Edits to a minibinder against a plasminogen kringle domain

The target was the kringle domain of plasminogen from Notamacropus eugenii.

Target sequence: ECYEGKGENYRGTTSTTISGKKCQAWSSMTPHQHKKTPDNFPNADLIRNYCRNPDGDKSPWCYTMDPTVRWEFCNLEKC

Starting binder sequence: SRAAERALYRILRRTERRMRRLARQGRLSRRVLNAIERNAVERMRRFVDRHGLSEEAFLDALDALDRFSRGYGDFQ

Computed backbone of the complex, before any changes:
Amino acid sequence: ECYEGKGENYRGTTSTTISGKKCQAWSSMTPHQHKKTPDNFPNADLIRNYCRNPDGDKSPWCYTMDPTVRWEFCNLEKC
Amino acid sequence: SRAAERALYRILRRTERRMRRLARQGRLSRRVLNAIERNAVERMRRFVDRHGLSEEAFLDALDALDRFSRGYGDFQ
Repeated sequence: ECYEGKGENYRGTTSTTISGKKCQAWSSMTPHQHKKTPDNFPNADLIRNYCRNPDGDKSPWCYTMDPTVRWEFCNLEKC
Repeated sequence: SRAAERALYRILRRTERRMRRLARQGRLSRRVLNAIERNAVERMRRFVDRHGLSEEAFLDALDALDRFSRGYGDFQ
């Protein structure tokens, strides 16, 4: 699985970060509170805990399920 | 209050300056970034609670923190 460009259109199902952590669901506020929600970013496909790039960052990322690590870029390679 | 909200954003600006300084010095590892971020979130949470600021003010501050910290996250 890979992404093109900065992954703004990545719609795959990878849900692990570069360090191997599980992604937090975008609609969840636990363990990390945030505003990158499906309601606020309806066109970004913020489904479940899939890695996405809703905000024009360098590559797909997610909030992590590790309460000590807020977010990370995902375990994905550029095509 | 407006003064309390400005003080909340002072926490953010100081956090960004520290990240930027450490990055320029080559001392901003992923572990250090995580620690700085966690500390900033805790300080902002406590400040919001102490001064009766809204959850929306807290979430806005978190969003600002997320935006600038991601600029440093792909190097370590």

All structures and outcomes here were predicted by computer, not measured in an assay.

1. With p.Phe75Lys, in the binder's terminal loop, predicted binding was essentially unchanged, and the starting design was kept. Phe75 had no stable contact with the target, and the lysine only grazed target Lys58. A position so peripheral probably had little preference between an aromatic ring and a charge.

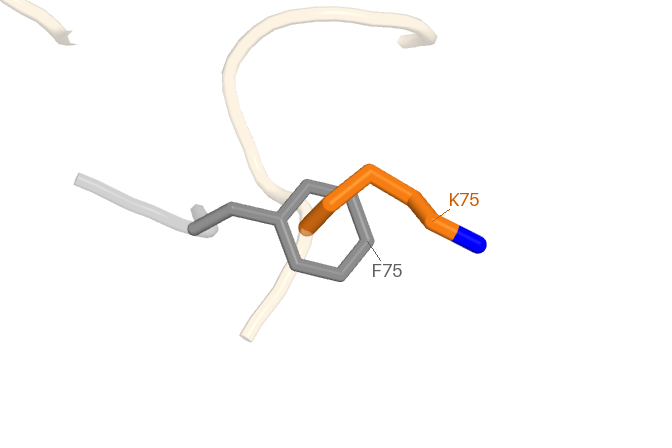
Close-up of p.Phe75Lys, old binder overlaid on the new pose, with the old side chain gray, the new one orange and no target residue (otherwise blue) near enough to draw. The close-ups each come from a single predicted structure, whose polar contacts are dashed; the description keeps to bonds found in a majority of the models.

2. The pair p.Leu62Glu and p.Arg70His, in helix 3, greatly reduced predicted binding and left no reliable model of the complex. Binder Leu62 had rested against target Gln33, while binder Arg70 had formed salt bridges with target Asp55 and Asp57 and lain against Trp61 and Trp71. A shorter, mostly neutral histidine would suit that acidic, aromatic pocket poorly, although the two edits were not separated.

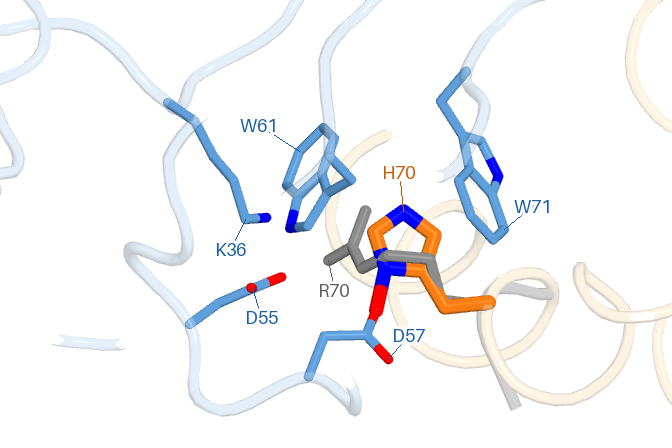
The p.Arg70His edit with target Lys36, Asp55, Asp57, Trp61 and Trp71.

3. The design with p.Asn34Trp, in helix 2, scored below the starting design. Tryptophan kept the asparagine's contact with target Val69 and also reached Glu72, but binder Arg38 lost its hydrogen bond to the target Thr68 backbone, and helix 3 lost some packing. The bulky ring may have shifted the binder on the surface.

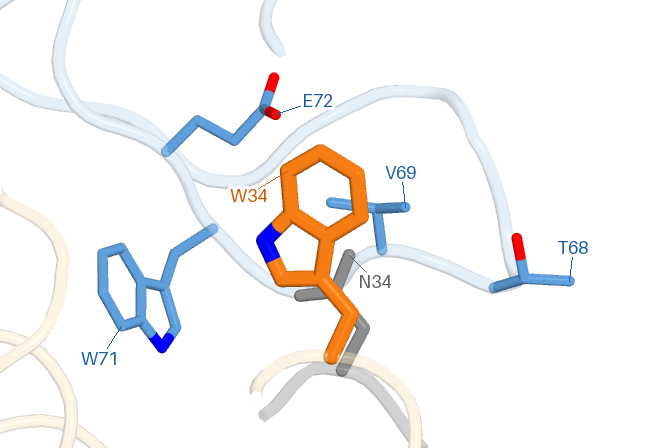
The p.Asn34Trp edit with target Thr68, Val69, Trp71 and Glu72.

4. Together, p.Phe58Tyr in helix 3 and p.Gly73Ala in the terminal loop slightly improved predicted binding, and both were carried forward. Tyrosine touched target Gln33 less than phenylalanine had, whereas alanine settled against target Trp71, which glycine had only brushed. A methyl group on an aromatic surface was a plausible benefit, but neither edit was tested alone.

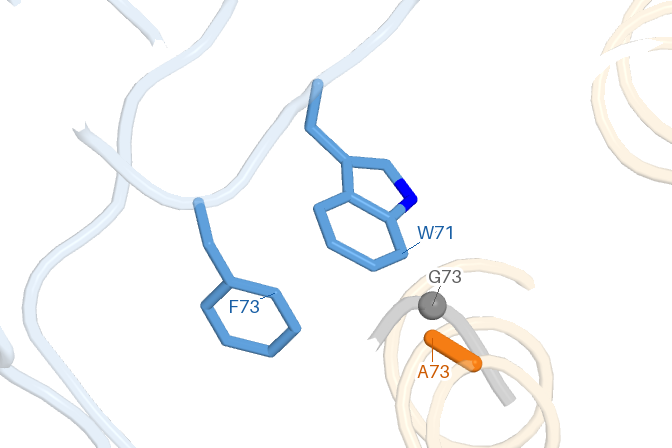
The p.Gly73Ala edit with target Trp71 and Phe73.

5. The helix 3 edit p.Asp66Arg was predicted to be strongly deleterious, and the binder could not be placed with confidence. Asp66 had made a hydrogen bond to target Tyr63 and a salt bridge with target Arg70. Reversing its charge presumably replaced that attraction with repulsion.

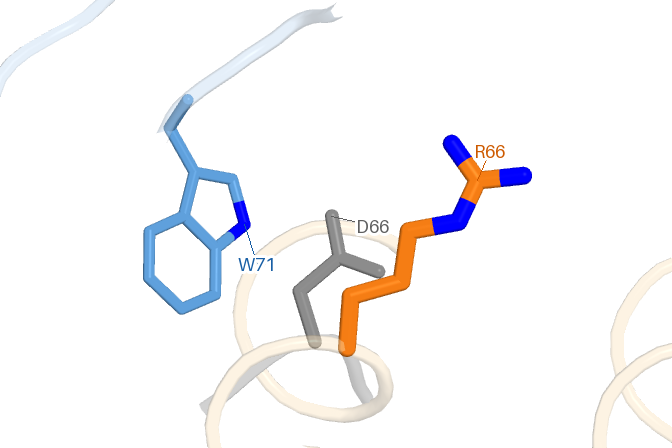
The p.Asp66Arg edit with target Trp71, old binder overlaid on the new pose.

6. At the same position, p.Asp66Gln lowered predicted affinity. Glutamine kept the hydrogen bond to target Tyr63 and lay against target Trp61 and Trp71, but gave up the salt bridge with target Arg70. A neutral amide thus cost less than a positive charge, suggesting that the negative charge itself mattered.

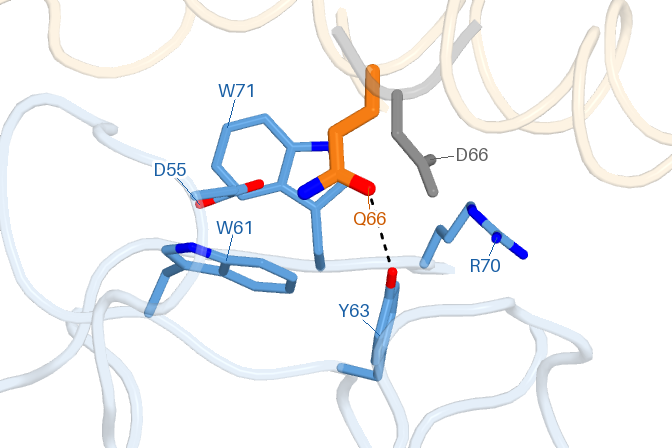
The p.Asp66Gln edit with target Asp55, Trp61, Tyr63, Arg70 and Trp71.

7. In helix 2, p.Glu37Gln was predicted to be beneficial, and this became the best design so far. Glutamine retained the hydrogen bond to target Trp71 but no longer leaned on target Arg70. Elsewhere, binder Ser69 met target Trp71, and the backbone of binder Arg70 bonded to target Lys58. Position 37 apparently needed a polar group but no charge, and the amide may have let helix 3 seat better.

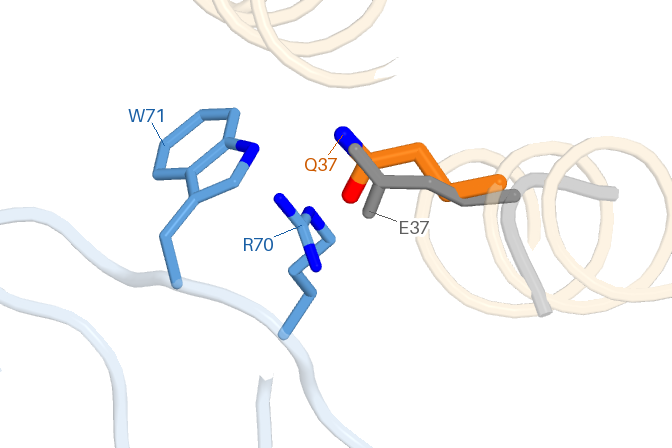
The p.Glu37Gln edit with target Arg70 and Trp71.

8. A design combining p.Leu59Lys, p.Asp66Glu and p.Ala73Trp scored far below the best design so far, with no dependable binding geometry. Binder Leu59 had nestled against target Gln33, His34 and Lys35, where a lysine could meet repulsion. Glutamate lengthened the acid facing target Arg70, and tryptophan added bulk where the binder backbone had bonded to target Lys58. Any of these could have contributed.

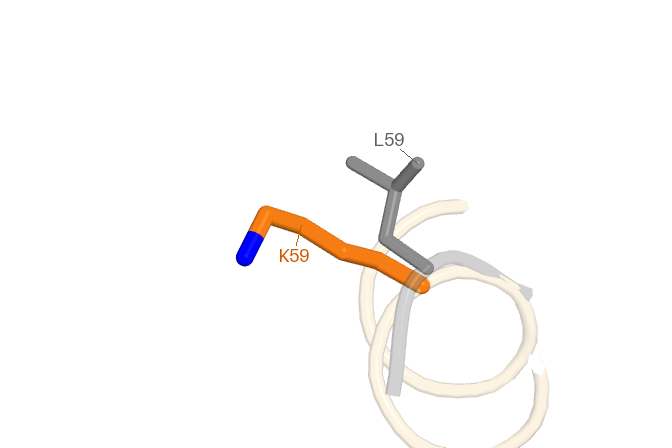
The p.Leu59Lys edit, old binder overlaid on the new pose, with no target residue in range.

9. Predicted affinity was much lower with p.Asp63Trp and p.Asp66Gln, both in helix 3, and the binder's placement was uncertain. The edits removed the acids that had paired with target Lys36 and Arg70, respectively. Since p.Asp66Gln alone had cost less in an earlier background, the tryptophan probably added to the damage.

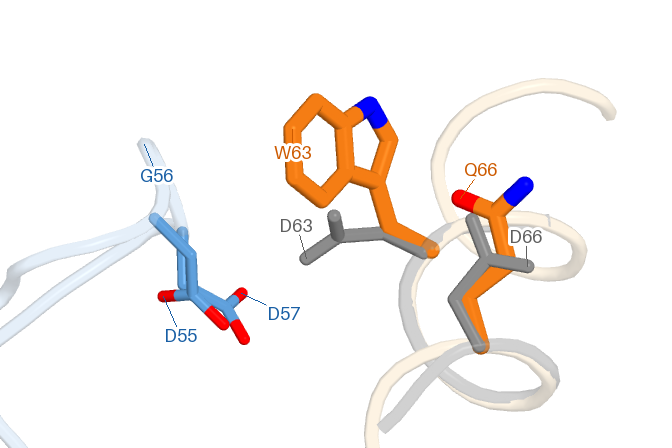
The p.Asp63Trp and p.Asp66Gln edits with target Asp55, Gly56 and Asp57, old binder overlaid on the new pose.

10. Near the end of helix 3, p.Gly71Tyr was predicted to be neutral and was not retained. Glycine had just reached target Lys58, and tyrosine found no lasting partner. The ring seemed to be tolerated without adding to the interface.

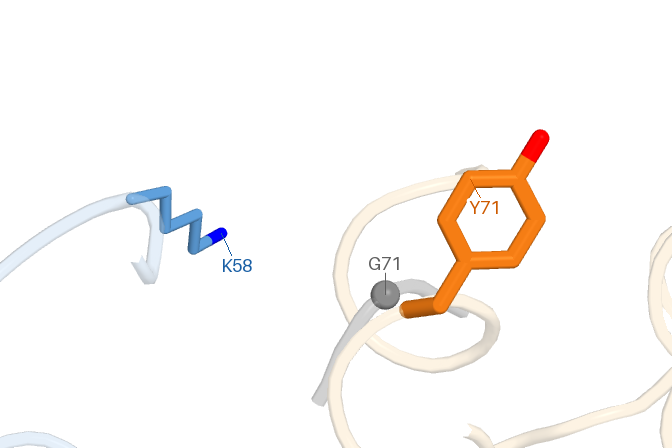
The p.Gly71Tyr edit with target Lys58.

11. The neighbouring edit p.Tyr72Trp reduced predicted binding. Tyrosine had only skimmed target Lys58, and tryptophan made no consistent contact, so direct interactions explained little. The cost may have been indirect, as binder Asn34 left target Val69 and the backbone of binder Arg70 lost its bond to target Lys58.

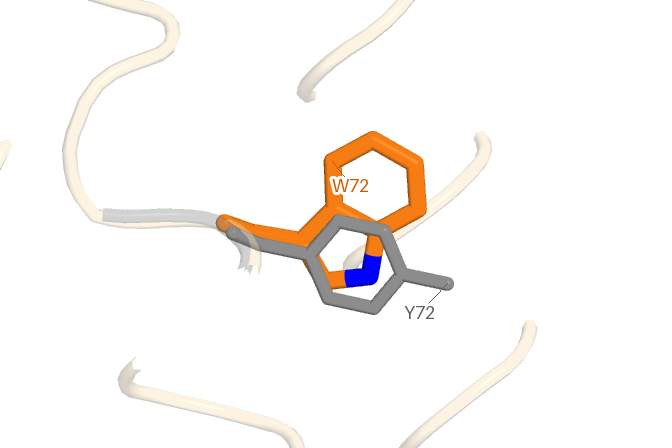
The p.Tyr72Trp edit, with no target residue near enough to draw.

12. Early in helix 3, p.Glu56Arg probably lowered predicted affinity, and it was set aside. Glutamate had been in marginal contact with target Lys35, whereas arginine had no stable partner. An acid may be preferable near that lysine even without a salt bridge.

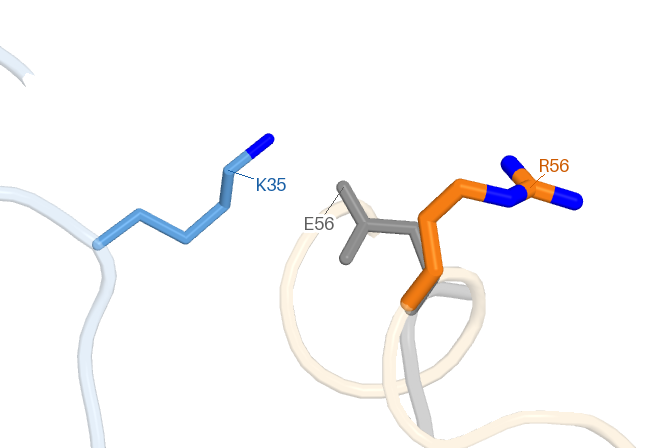
The p.Glu56Arg edit with target Lys35.

13. The combination of p.Ser69Ala in helix 3 and the reversion p.Ala73Gly was expected to hurt binding. Alanine at 69 lay against target Trp71 as serine had, but position 73 lost its backbone hydrogen bond to target Lys58, as did binder Arg70. A flexible glycine might have loosened the loop, though loss of the serine hydroxyl could also have mattered.

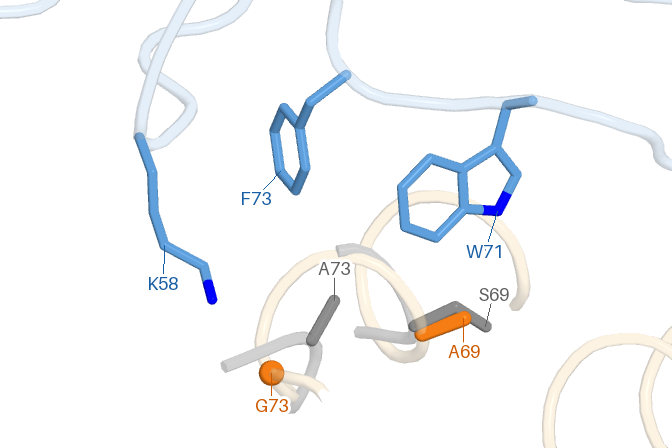
The p.Ala73Gly and p.Ser69Ala edits with target Lys58, Trp71 and Phe73.

14. With p.Gln37Glu, p.Asn39Arg and p.Tyr58Phe, predicted binding was reduced. Glutamate again leaned on target Arg70 while bonding to target Trp71, and the backbone bond from binder Arg70 to target Lys58 disappeared. Position 39 stayed off the interface, and position 58 stayed at the fringe of target Gln33. This agreed with the preference for glutamine in design 7, without isolating it.

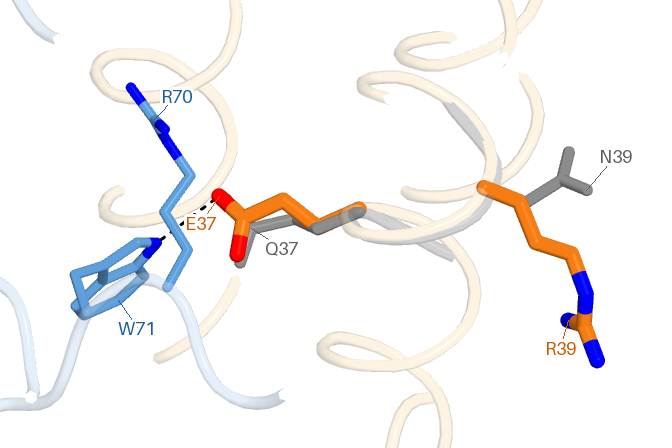
The p.Gln37Glu and p.Asn39Arg edits with target Arg70 and Trp71.

15. The edits p.Asn34Trp, p.Asp66His and p.Arg70Tyr were together predicted to be highly deleterious, and no trustworthy complex emerged. Beyond adding bulk beside target Val69, they removed the binder charges that had paired with target Arg70, Asp55 and Asp57. Histidine and tyrosine were unlikely to replace those salt bridges.

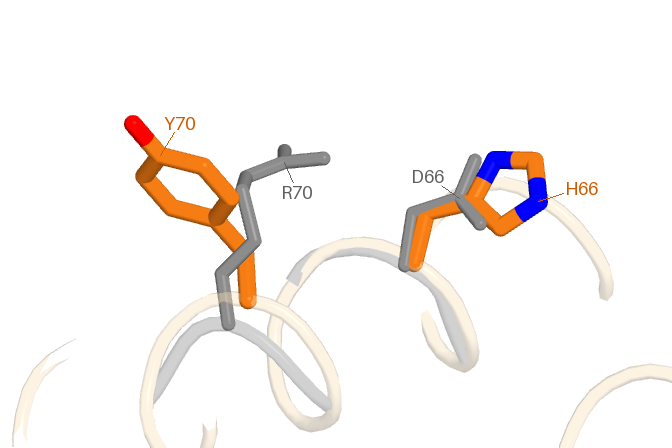
The p.Arg70Tyr and p.Asp66His edits, old binder overlaid on the new pose, with no target residue in range.

16. The design carrying p.Arg45Ser in helix 2 and p.Tyr58Asn in helix 3 scored below the best design so far. Both original residues had lightly touched target Gln33, and of the replacements only asparagine did. Packing against target Val69, Trp71 and Phe73 diminished elsewhere. The larger side chains may have supported the binder's shape, but the local contacts gave no clear explanation.

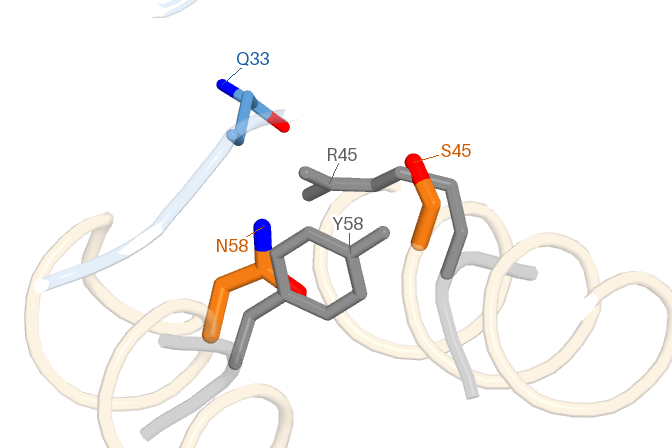
The p.Tyr58Asn and p.Arg45Ser edits with target Gln33.

17. Introducing p.Asn34Leu, p.Asp60Glu and p.Asp66Phe sharply lowered predicted affinity and left the bound arrangement unresolved. Binder Asn34 had contacted target Val69, and binder Asp60 had paired with target Lys35. Phenylalanine at 66 could supply neither the hydrogen bond to target Tyr63 nor the salt bridge with target Arg70, a likely cost, though the other edits may have shared in it.

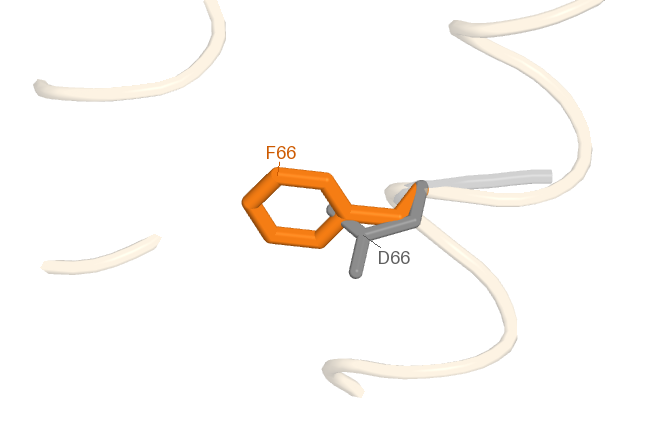
The p.Asp66Phe edit, old binder overlaid on the new pose, with no target residue in range.

18. With p.Thr15Val, p.Arg30Trp and p.Asp74Asn, predicted affinity was higher, and all three were kept. In helix 2, binder Arg30 had touched target Ile18; tryptophan instead lay against target Trp71 and Phe73, and binder Leu33 joined it on Trp71. In the binder's loop, Asn74 formed a hydrogen bond to target Lys58, which aspartate had only grazed. Position 15, in helix 1, remained off the interface. Aromatic packing and the new bond were both plausible gains, but their shares were unknown.

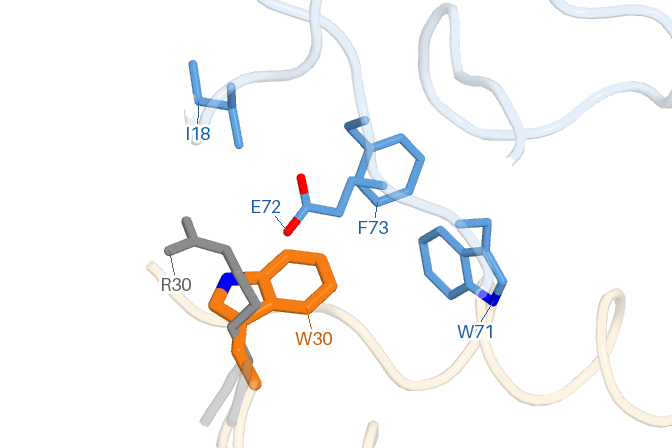
The p.Arg30Trp edit with target Ile18, Trp71, Glu72 and Phe73.

Design 18 was the best overall, with predicted binding far above that of the start. It carried p.Thr15Val, p.Arg30Trp, p.Glu37Gln, p.Phe58Tyr, p.Gly73Ala and p.Asp74Asn.

Final binder sequence: SRAAERALYRILRRVERRMRRLARQGRLSWRVLNAIQRNAVERMRRFVDRHGLSEEAYLDALDALDRFSRGYANFQ

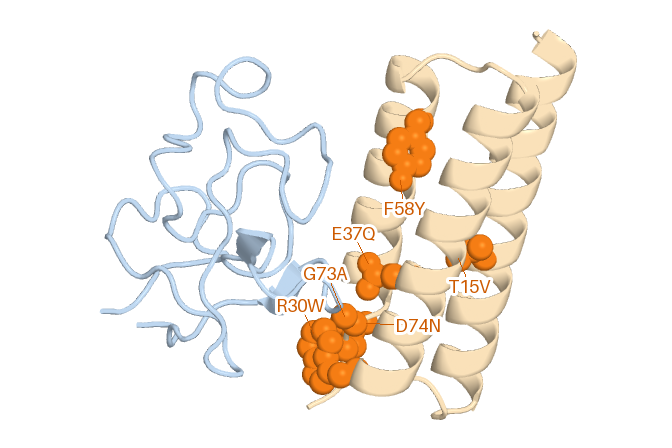
The whole final complex, target pale blue and binder pale orange, with side chains that differ from the start as orange spheres.

The predictions favored a binder with matched charges along helix 3. The clearest case was aspartate at binder position 66, facing target Tyr63 and Arg70. Arginine at binder position 70 occupied the pocket formed by target Asp55, Asp57, Trp61 and Trp71, although it was only replaced alongside other edits. The best design also kept acids at 60 and 63 for target Lys35 and Lys36, and leucines at 59 and 62 against target Gln33.

Around target Trp71 and Phe73, the favored binder offered a neutral hydrogen-bonding glutamine at 37, with an aromatic residue at 30, leucine at 33 and small side chains at 69 and 73. Of these, only the glutamine's benefit was isolated. At the edges, binder Arg38 bonded to the target Thr68 backbone, and the binder's Ala73 backbone and Asn74 bonded to target Lys58. The predictions disfavored neutralizing or reversing binder Asp66, combinations that removed binder Asp63 or Arg70, and tryptophan at binder positions 34 or 72.